# Side-Chain Recognition of a Tetratricopeptide Repeat Protein by an Antibody Fv

The target was a bacterial tetratricopeptide repeat-containing protein.

Target sequence: MHERLQAALDALAQGDWQGAHDIAQDDPSPEGAWMHAHLHRLEGDEGNAAYWYRRAGRDPFPGTPEEEAAALREATGGGI

Starting Fv, with VH and VL each numbered sequentially: VH: QVQLVQSGAEVKKPGSSVKVSCKASGYSFSIFIISWVRQAPGQGLEWMGRIIPLYDTANYAQKFQGRVTITADKSTSTAYMELSSLRSEDTAVYYCARERRSSRSGSYLDYWGQGTTVTVSS VL: QSVLTQPPSASGTPGQRVTISCSGSSSLMGRSSINWYQQLPGTAPKLLIYDNNKRARGVPDRFSGSKSGTSASLAISGLQSEDEADYYCAALDNSLLAWVFGGGIKLTVL

Backbone model:
Amino acid sequence: MHERLQAALDALAQGDWQGAHDIAQDDPSPEGAWMHAHLHRLEGDEGNAAYWYRRAGRDPFPGTPEEEAAALREATGGGI
Amino acid sequence: QVQLVQSGAEVKKPGSSVKVSCKASGYSFSIFIISWVRQAPGQGLEWMGRIIPLYDTANYAQKFQGRVTITADKSTSTAYMELSSLRSEDTAVYYCARERRSSRSGSYLDYWGQGTTVTVSS
Amino acid sequence: QSVLTQPPSASGTPGQRVTISCSGSSSLMGRSSINWYQQLPGTAPKLLIYDNNKRARGVPDRFSGSKSGTSASLAISGLQSEDEADYYCAALDNSLLAWVFGGGIKLTVL
């Protein structure tokens, strides 16, 4: 699970938005839903982002997109 | 209002380099990709490469690999394209364009700069 | 190495409907959405159609796009003299993370 979401972040960093989205939409975890919300935030789709934040059990991330990407990296890396 | 404003026309000698700027305004610069596309006189559009400012990563068309460098300065919301070892065949109008991406709509270049004419002549 | 192919030119008369074509490999066309760009003489390209059939902001509904199999089409109904321009199809090849443009088609309005 965390390995796939790490791969989604890696794909996103290479500009492979579709690859990142495909991974996130197949992940049923709260972290997968959060990743999915982040992707919609990056595309400027506020409505869809809000839907996926709710599915993650979260409010919209309060920081910048850069801060959110770092927070997702930490959350999916297991904090090790 | 989204706007991409490019630097002015340049005349260069063969073997030199050119660096074109593209200043973005009206949107959150870091989260949108900037692509660079050129057009030689009487010819079609040719993609050169792009930068993802959020990650400071660029990728390039194979034809330009080794001659093109694309960078971004998030503090000034400006992208740059530098093409080295210029030849007469590099005479073209160079465009920057904002790339939007979407799971439902794919990717597309929704706003374009005005273009920068680069002339390479001896 | 991905390619999009367009005829070099097309023509029509005011008020008519014209269709401009674009083709590519089954791999590219099956995995990528097609965009259409209009370039008026001496100006930058402008997005007309994205995601095969969605009109960009401010584009009249007499412009329409479609994709079927290995072919994509831009249709212009009610042709007007200001539609005389070059038209490019384009796609992002997701496997290469590289843009592909068709060679462009010059539309003349007679």
């Amino acid at each position: 699970m965390h390995e796939r979401l790490q791969a989604a972040l890696d794909a996103l960093a290479q500009g492979d938005w579709q690859g990142a989205h495909d991974i996130a939409q197949d992940d049923p975890s709260p972290e997968g839903a959060w990743m999915h919300a982040h992707l919609h935030r990056l595309e400027g789709d506020e409505g869809n982002a809000a839907y996926w934040y709710r599915r993650a059990g979260r409010d919209p991330f309060p920081g910048t997109p850069e801060e959110e990407a770092a927070a997702l990296r930490e959350a999916t890396g297991g904090g090790i | 209002q989204v706007q991409l404003v490019q630097s002015g026309a340049e005349v260069k000698k063969p073997g030199s380099s050119v660096k074109v700027s593209c200043k973005a305004s009206g949107y959150s610069f870091s989260i949108f990709i900037i692509s660079w596309v050129r057009q030689a006189p009487g010819q079609g559009l040719e993609w050169m490469g792009r930068i993802i400012p959020l990650y400071d990563t660029a990728n390039y068309a194979q034809k330009f690999q080794g001659r093109v460098t694309i960078t971004a300065d998030k503090s000034t919301s400006t992208a740059y394209m530098e093409l080295s070892s210029l030849r007469s065949e590099d005479t073209a109008v160079y465009y920057c364009a904002r790339e939007r991406r979407s799971s439902r709509s794919g990717s597309y270049l929704d706003y374009w700069g005005q273009g920068t004419t680069v002339t390479v002549s001896s | 190495q991905s390619v999009l192919t367009q005829p070099p030119s097309a023509s029509g008369t005011p008020g008519q409907r014209v269709t401009i074509s674009c083709s590519g490999s089954s791999s590219l066309m099956g995995r990528s959405s097609i965009n259409w760009y209009q370039q008026l003489p001496g100006t930058a390209p402008k997005l007309l159609i994205y995601d095969n059939n969605k009109r960009a902001r401010g584009v009249p509904d007499r412009f329409s796009g479609s994709k079927s199999g290995t072919s994509a089409s831009l249709a212009i109904s009610g042709l007007q003299s200001e539609d005389e321009a070059d038209y490019y199809c384009a796609a992002l090849d997701n496997s290469l993370l590289a843009w592909v443009f068709g060679g462009g088609i010059k539309l003349t309005v007679l």

Nothing was measured experimentally; all structures and binding effects were computational predictions.

## VH Tyr55Phe

According to the prediction, the VH Tyr55Phe mutant bound worse than the parent sequence. In CDR-H2, Tyr55 had rested against Leu12 and Ala13 of a target helix. The mutant could not be placed reliably, but since phenylalanine lacks only the hydroxyl, that group probably mattered.

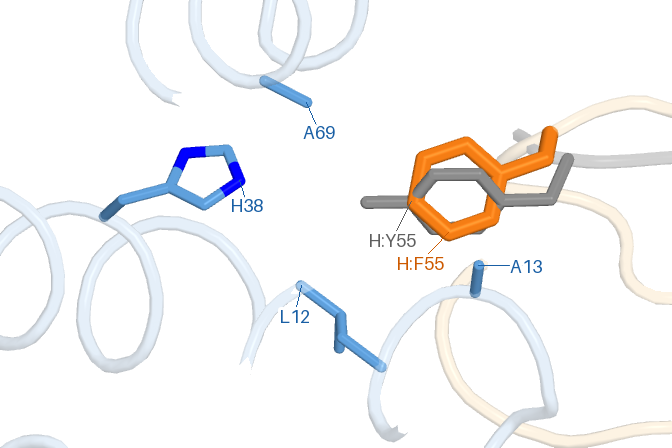
VH Tyr55Phe, with the old side chain in gray, the new one in orange, and target Leu12, Ala13, His38 and Ala69 in blue. Only one of the repeated predictions is pictured each time, with dashes for its possible hydrogen bonds; the discussion ignores those that don't recur across predictions.

## VL Asn94Arg

The VL Asn94Arg edit left predicted affinity about the same. Asn94, in CDR-L3, had made no stable contact, whereas arginine lay against target Gln18 and formed a salt bridge with Asp22. The cost of desolvating the charges may have offset their attraction. The edit was not kept.

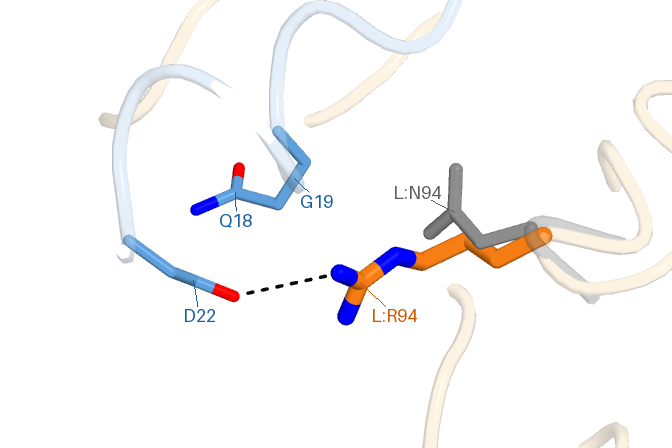
VL Asn94Arg beside target Gln18, Gly19 and Asp22.

## VH Ser102Ala

The computed effect of VH Ser102Ala on binding was detrimental. This CDR-H3 serine had formed a hydrogen bond with target Glu43. Alanine has no hydroxyl to offer, a plausible explanation, although the mutant's binding geometry was uncertain.

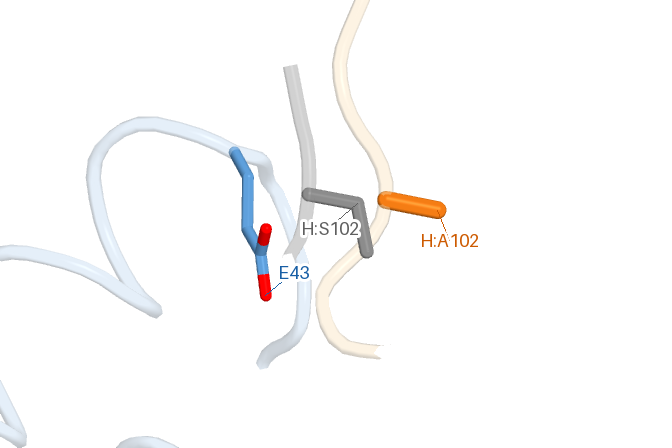
VH Ser102Ala beside target Glu43.

## VH Ile52His with VL Asn94Leu

Once VH Ile52His and VL Asn94Leu were introduced, the Fv became a weaker binder in the prediction. VH Ile52, in CDR-H2, had covered Gly15 in a target loop, while VL Asn94 had lacked a steady partner. No dependable structure emerged, and the loss could not be assigned to either edit.

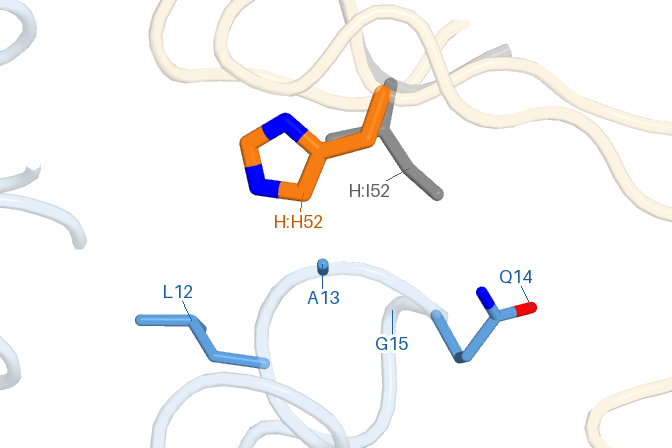
VH Ile52His beside target Leu12, Ala13, Gln14 and Gly15.

## VH Arg101Trp

The VH Arg101Trp mutant was predicted to bind better than the parent sequence. In CDR-H3, arginine had leaned on target Trp17 alone; tryptophan also reached Leu12, Gly15 and Leu42. A broad, rigid indole probably suited this largely nonpolar patch better than a flexible, charged chain.

Nearby, VH Ile52 gained contact with target Gln14, and VH Asn59 hydrogen-bonded to that residue's backbone. VH Ser103 lost its contact with target His21 and its backbone hydrogen bond to Glu43, while VL Leu97 left target Gly15. This mutant became the parent sequence.

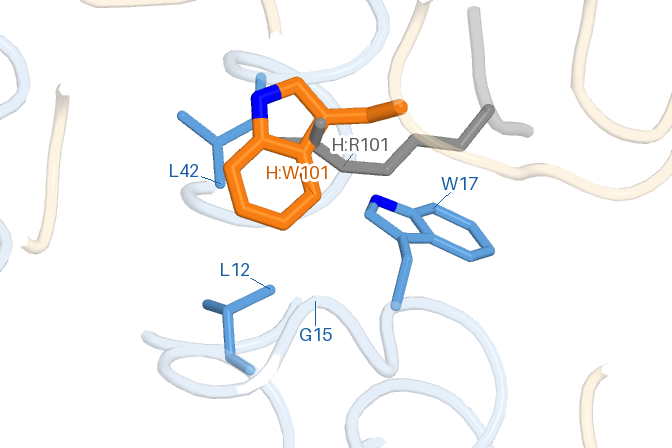
VH Arg101Trp among target Leu12, Gly15, Trp17 and Leu42.

## VH Arg100Phe

The VH Arg100Phe edit severely compromised predicted affinity. Arg100, in CDR-H3, had made a hydrogen bond to the backbone of target Glu43. A phenyl ring supplies neither a donor nor a positive charge, and either omission might have mattered; the mutant's contacts were too uncertain to tell.

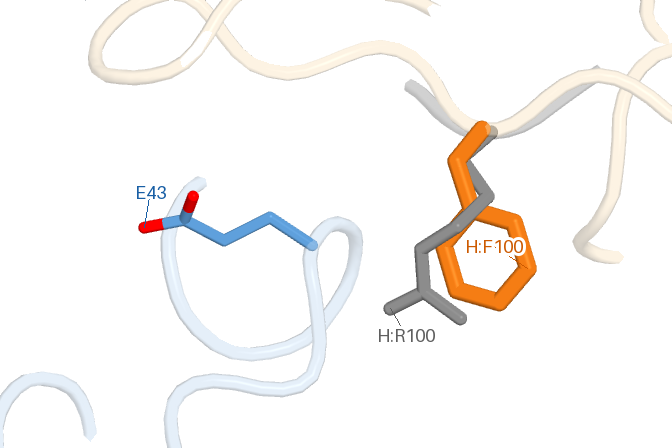
VH Arg100Phe, overlaid on the parent sequence's pose, near target Glu43.

## VL Leu97Ile

The modelled effect of VL Leu97Ile on binding was strongly detrimental. This CDR-L3 leucine had lain against target Gln14 and Asp16. Isoleucine is the same size but branches closer to the backbone, which suggested sensitivity to shape. Without a reliable pose, the size of the loss remained unexplained.

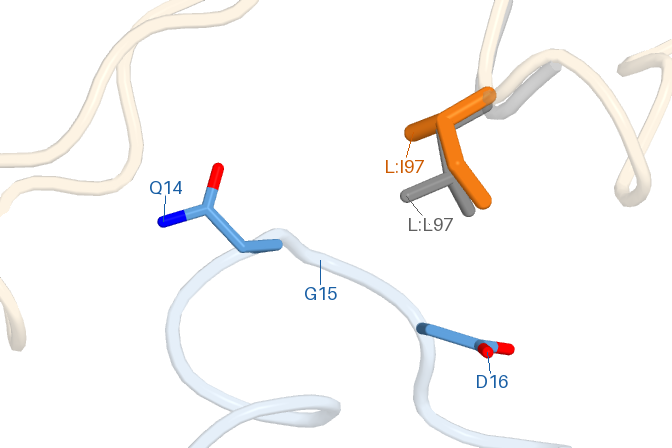
VL Leu97Ile beside target Gln14, Gly15 and Asp16.

## VH Arg100Phe with VL Ser32Thr

With VH Arg100Phe and VL Ser32Thr in place, the Fv was predicted to be a far weaker binder. VL Ser32, in CDR-L1, had held no lasting contact, and the mutant's placement was unresolved. Replacing VH Arg100, the partner of the target Glu43 backbone, had been very costly alone, and threonine brought no evident rescue.

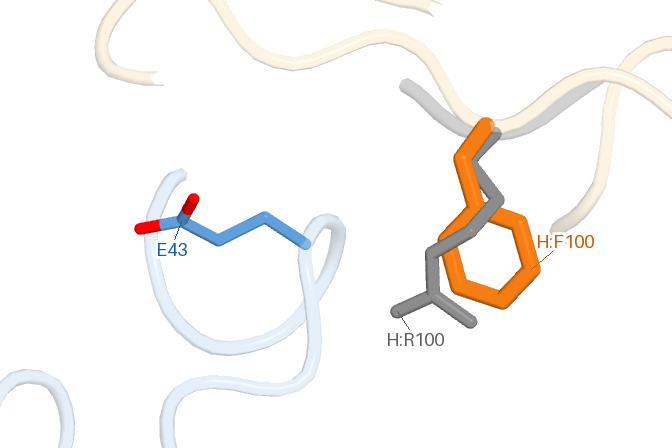
VH Arg100Phe from the double mutant, overlaid on the parent sequence's pose, near target Glu43.

## VH Tyr55Leu with VL Leu97His

According to the prediction, the mutant carrying VH Tyr55Leu and VL Leu97His bound far worse than the parent sequence. There, VH Tyr55 had touched target Leu12, Ala13 and Ala69 and hydrogen-bonded to His38, while VL Leu97 had met target Gln14 and Asp16. The new contacts could not be established. Both positions had resisted milder changes, so either edit might have contributed.

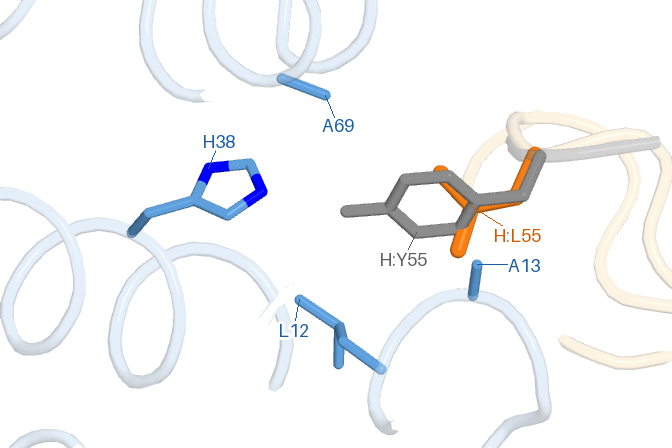
VH Tyr55Leu, overlaid on the parent sequence's pose, near target Leu12, Ala13, His38 and Ala69.

## VH Tyr55Leu with VH Ser102Thr

Together, VH Tyr55Leu and VH Ser102Thr sharply reduced computed affinity. Leucine lacked the ring and hydroxyl with which tyrosine had engaged target Leu12, Ala13, Ala69 and His38. VH Ser102 by now only grazed target Trp17. Loss of the tyrosine was a plausible cause, but the edits were not separated and the mutant had no trustworthy pose.

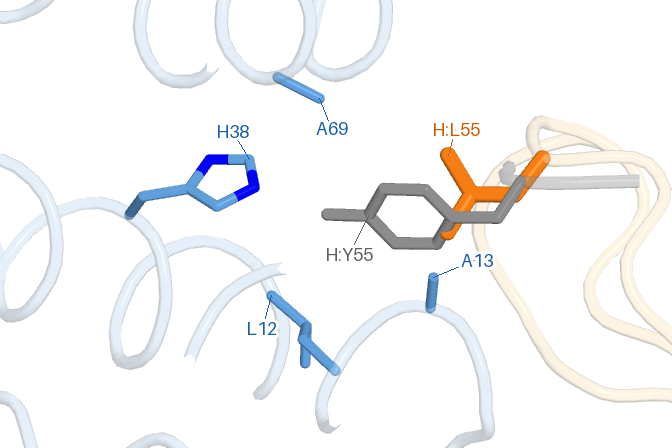
VH Tyr55Leu, superimposed on the parent sequence's pose, with target Leu12, Ala13, His38 and Ala69.

## VH Ile31Phe with VH Ile52Tyr

The predicted effect of VH Ile31Phe and VH Ile52Tyr on binding was favorable. In CDR-H1, Ile31 had touched target Pro65, and phenylalanine extended this contact to Leu42. At VH position 52, tyrosine rested on target Gly15 and Trp17, whereas isoleucine had met Gln14. Flat rings can cover nonpolar side chains and the exposed backbone at a glycine, which may explain the gain, though neither edit was tested alone.

The Fv also shifted on the target. VH Trp101 exchanged target Leu12 and Gly15 for Gln18 and His21, including a hydrogen bond to Gln18, and VH Asn59 lost its bond to the target Gln14 backbone. Both edits entered the parent sequence.

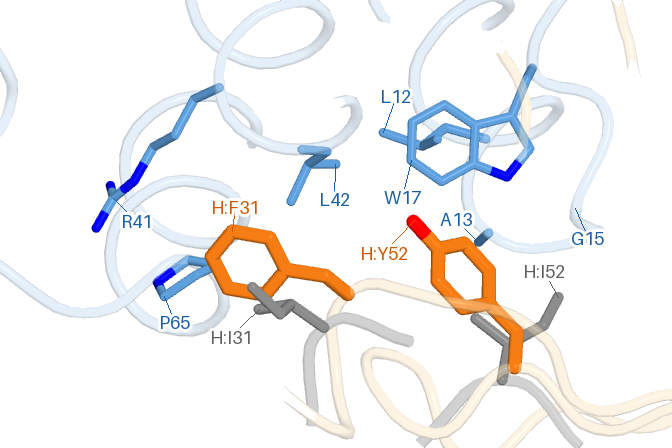
VH Ile31Phe and VH Ile52Tyr with target residues including Gly15, Trp17, Leu42 and Pro65.

## VL Asn94Arg on the Updated Parent Sequence

Once VL Asn94Arg was introduced here, the Fv became a tighter binder in the prediction. Asparagine had only brushed target Gln18; arginine lay along it and paired with the carboxylate of Asp22. The same contacts had brought no clear benefit earlier, so they alone did not explain the difference. The shifted pose may have suited the salt bridge better. The edit was carried forward.

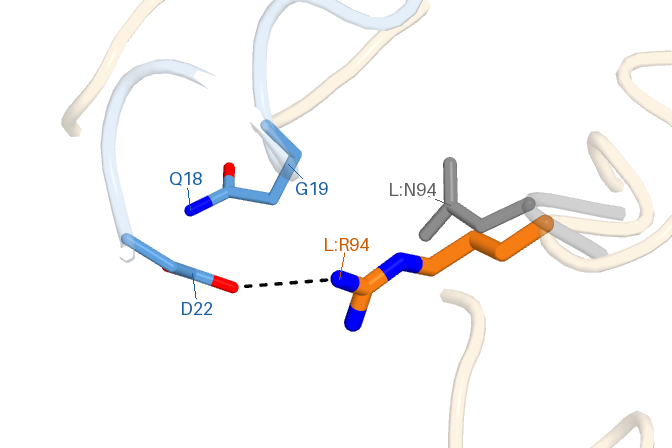
VL Asn94Arg on the updated parent sequence, beside target Gln18, Gly19 and Asp22.

## VH Ser103Gln

The VH Ser103Gln mutant was predicted to bind worse than the parent sequence. This CDR-H3 serine had again been touching target His21, and had bonded to Glu43 through both backbone and side chain. Glutamine kept the backbone bond and added one to His21, but gave up the side-chain bond to Glu43. VH Ile33 also lost contact with target Gly15, and VH Trp101 its bond to target Gln18. These losses apparently outweighed the new bond.

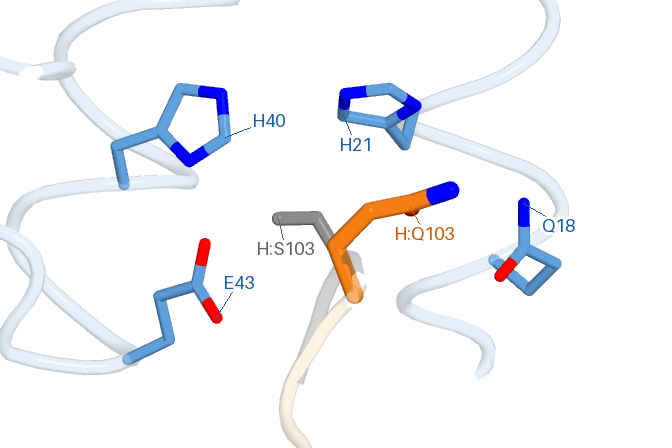
VH Ser103Gln among target Gln18, His21, His40 and Glu43.

## VH Ser103His

The VH Ser103His edit spared predicted affinity without clearly raising it. Histidine preserved the contact with target His21 and both kinds of hydrogen bond to Glu43, while adding packing against His40 and Glu43. Comparison with glutamine suggested that the side-chain bond to Glu43 counted for more than extra bulk. The parent sequence kept serine.

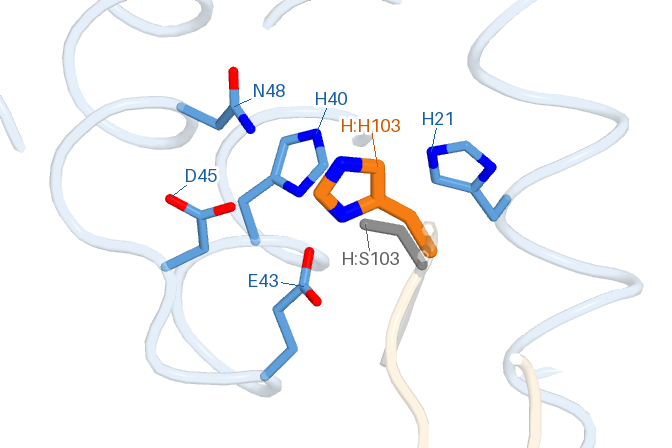
VH Ser103His among target His21, His40, Glu43, Asp45 and Asn48.

## VH Ile33Pro

The computed effect of VH Ile33Pro on binding was unfavorable. Ile33, in CDR-H1, had sat against target Gly15 and Trp17, and proline held neither. VH Arg50 lost its hydrogen bonds to the target backbone at Gln14 and Gly15, and VH Tyr52 its contact with Gly15. New bonds from VH Tyr55 to target His38 and from VH Asn59 to target Gln14 did not appear to compensate. Proline's compact, constrained ring probably unsettled the fit around this target loop.

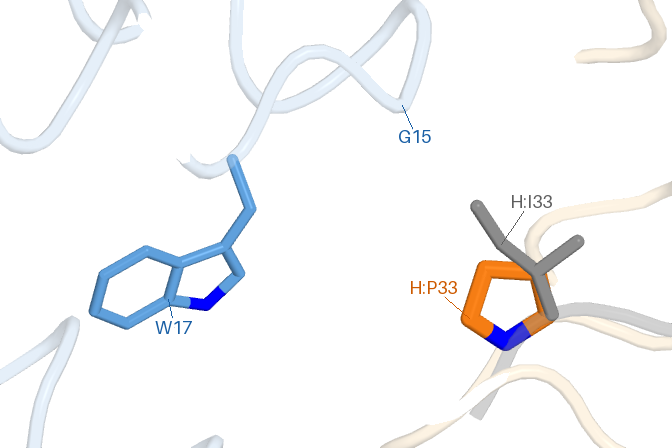
VH Ile33Pro beside target Gly15 and Trp17.

## VH Leu54Ile

With VH Leu54Ile introduced, the Fv was modelled as a weaker binder. In CDR-H2, leucine had spanned target Leu42, Pro65 and Glu66, whereas isoleucine retained only the latter two. Moving the branch toward the backbone probably put Leu42 out of reach.

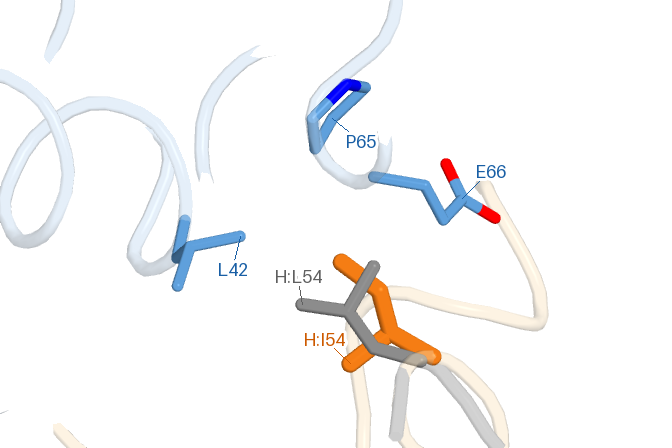
VH Leu54Ile beside target Leu42, Pro65 and Glu66.

## The Resulting Design and the Target's Preferences

The best design combined VH Ile31Phe, Ile52Tyr and Arg101Trp with VL Asn94Arg. It was predicted to bind far better than the starting Fv, and its interface was modelled with confidence.

Final sequence: VH: QVQLVQSGAEVKKPGSSVKVSCKASGYSFSFFIISWVRQAPGQGLEWMGRIYPLYDTANYAQKFQGRVTITADKSTSTAYMELSSLRSEDTAVYYCARERWSSRSGSYLDYWGQGTTVTVSS VL: QSVLTQPPSASGTPGQRVTISCSGSSSLMGRSSINWYQQLPGTAPKLLIYDNNKRARGVPDRFSGSKSGTSASLAISGLQSEDEADYYCAALDRSLLAWVFGGGIKLTVL

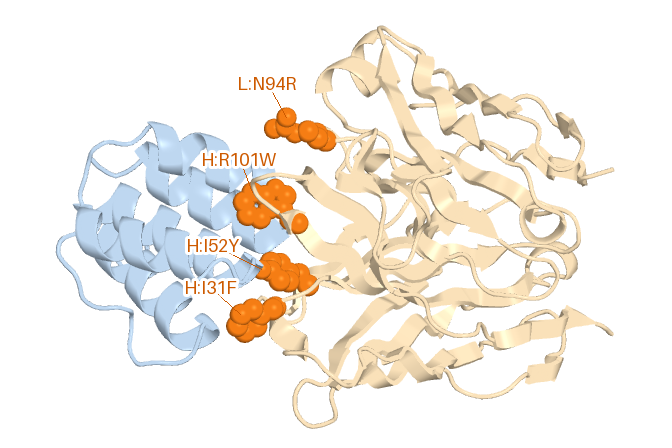
The final complex, with the target in pale blue, the Fv in pale orange, and side chains that differ from the start as orange spheres.

The predictions favored aromatic side chains around target Gly15, Trp17, Leu42 and Pro65: tryptophan at VH 101 and, tested only as a pair, phenylalanine at VH 31 and tyrosine at VH 52. They also favored keeping tyrosine at VH 55, isoleucine at VH 33, and leucine at VH 54 and VL 97.

Among polar groups, they favored arginine at VH 100 for the target Glu43 backbone, serine or histidine at VH 103 for bonding to the same glutamate, and, with the aromatic edits present, arginine at VL 94 opposite target Asp22. VH Arg50 bonded to the target backbone, and VH Lys74 and Arg104 formed salt bridges with target Glu66 and Asp45, respectively, although these positions were never varied.

The predictions disfavored phenylalanine at VH 100, proline at VH 33 and glutamine at VH 103. They also argued against seemingly conservative edits: removing the hydroxyl at VH 55 or VH 102 in the starting design, or exchanging leucine for isoleucine at VH 54 or VL 97.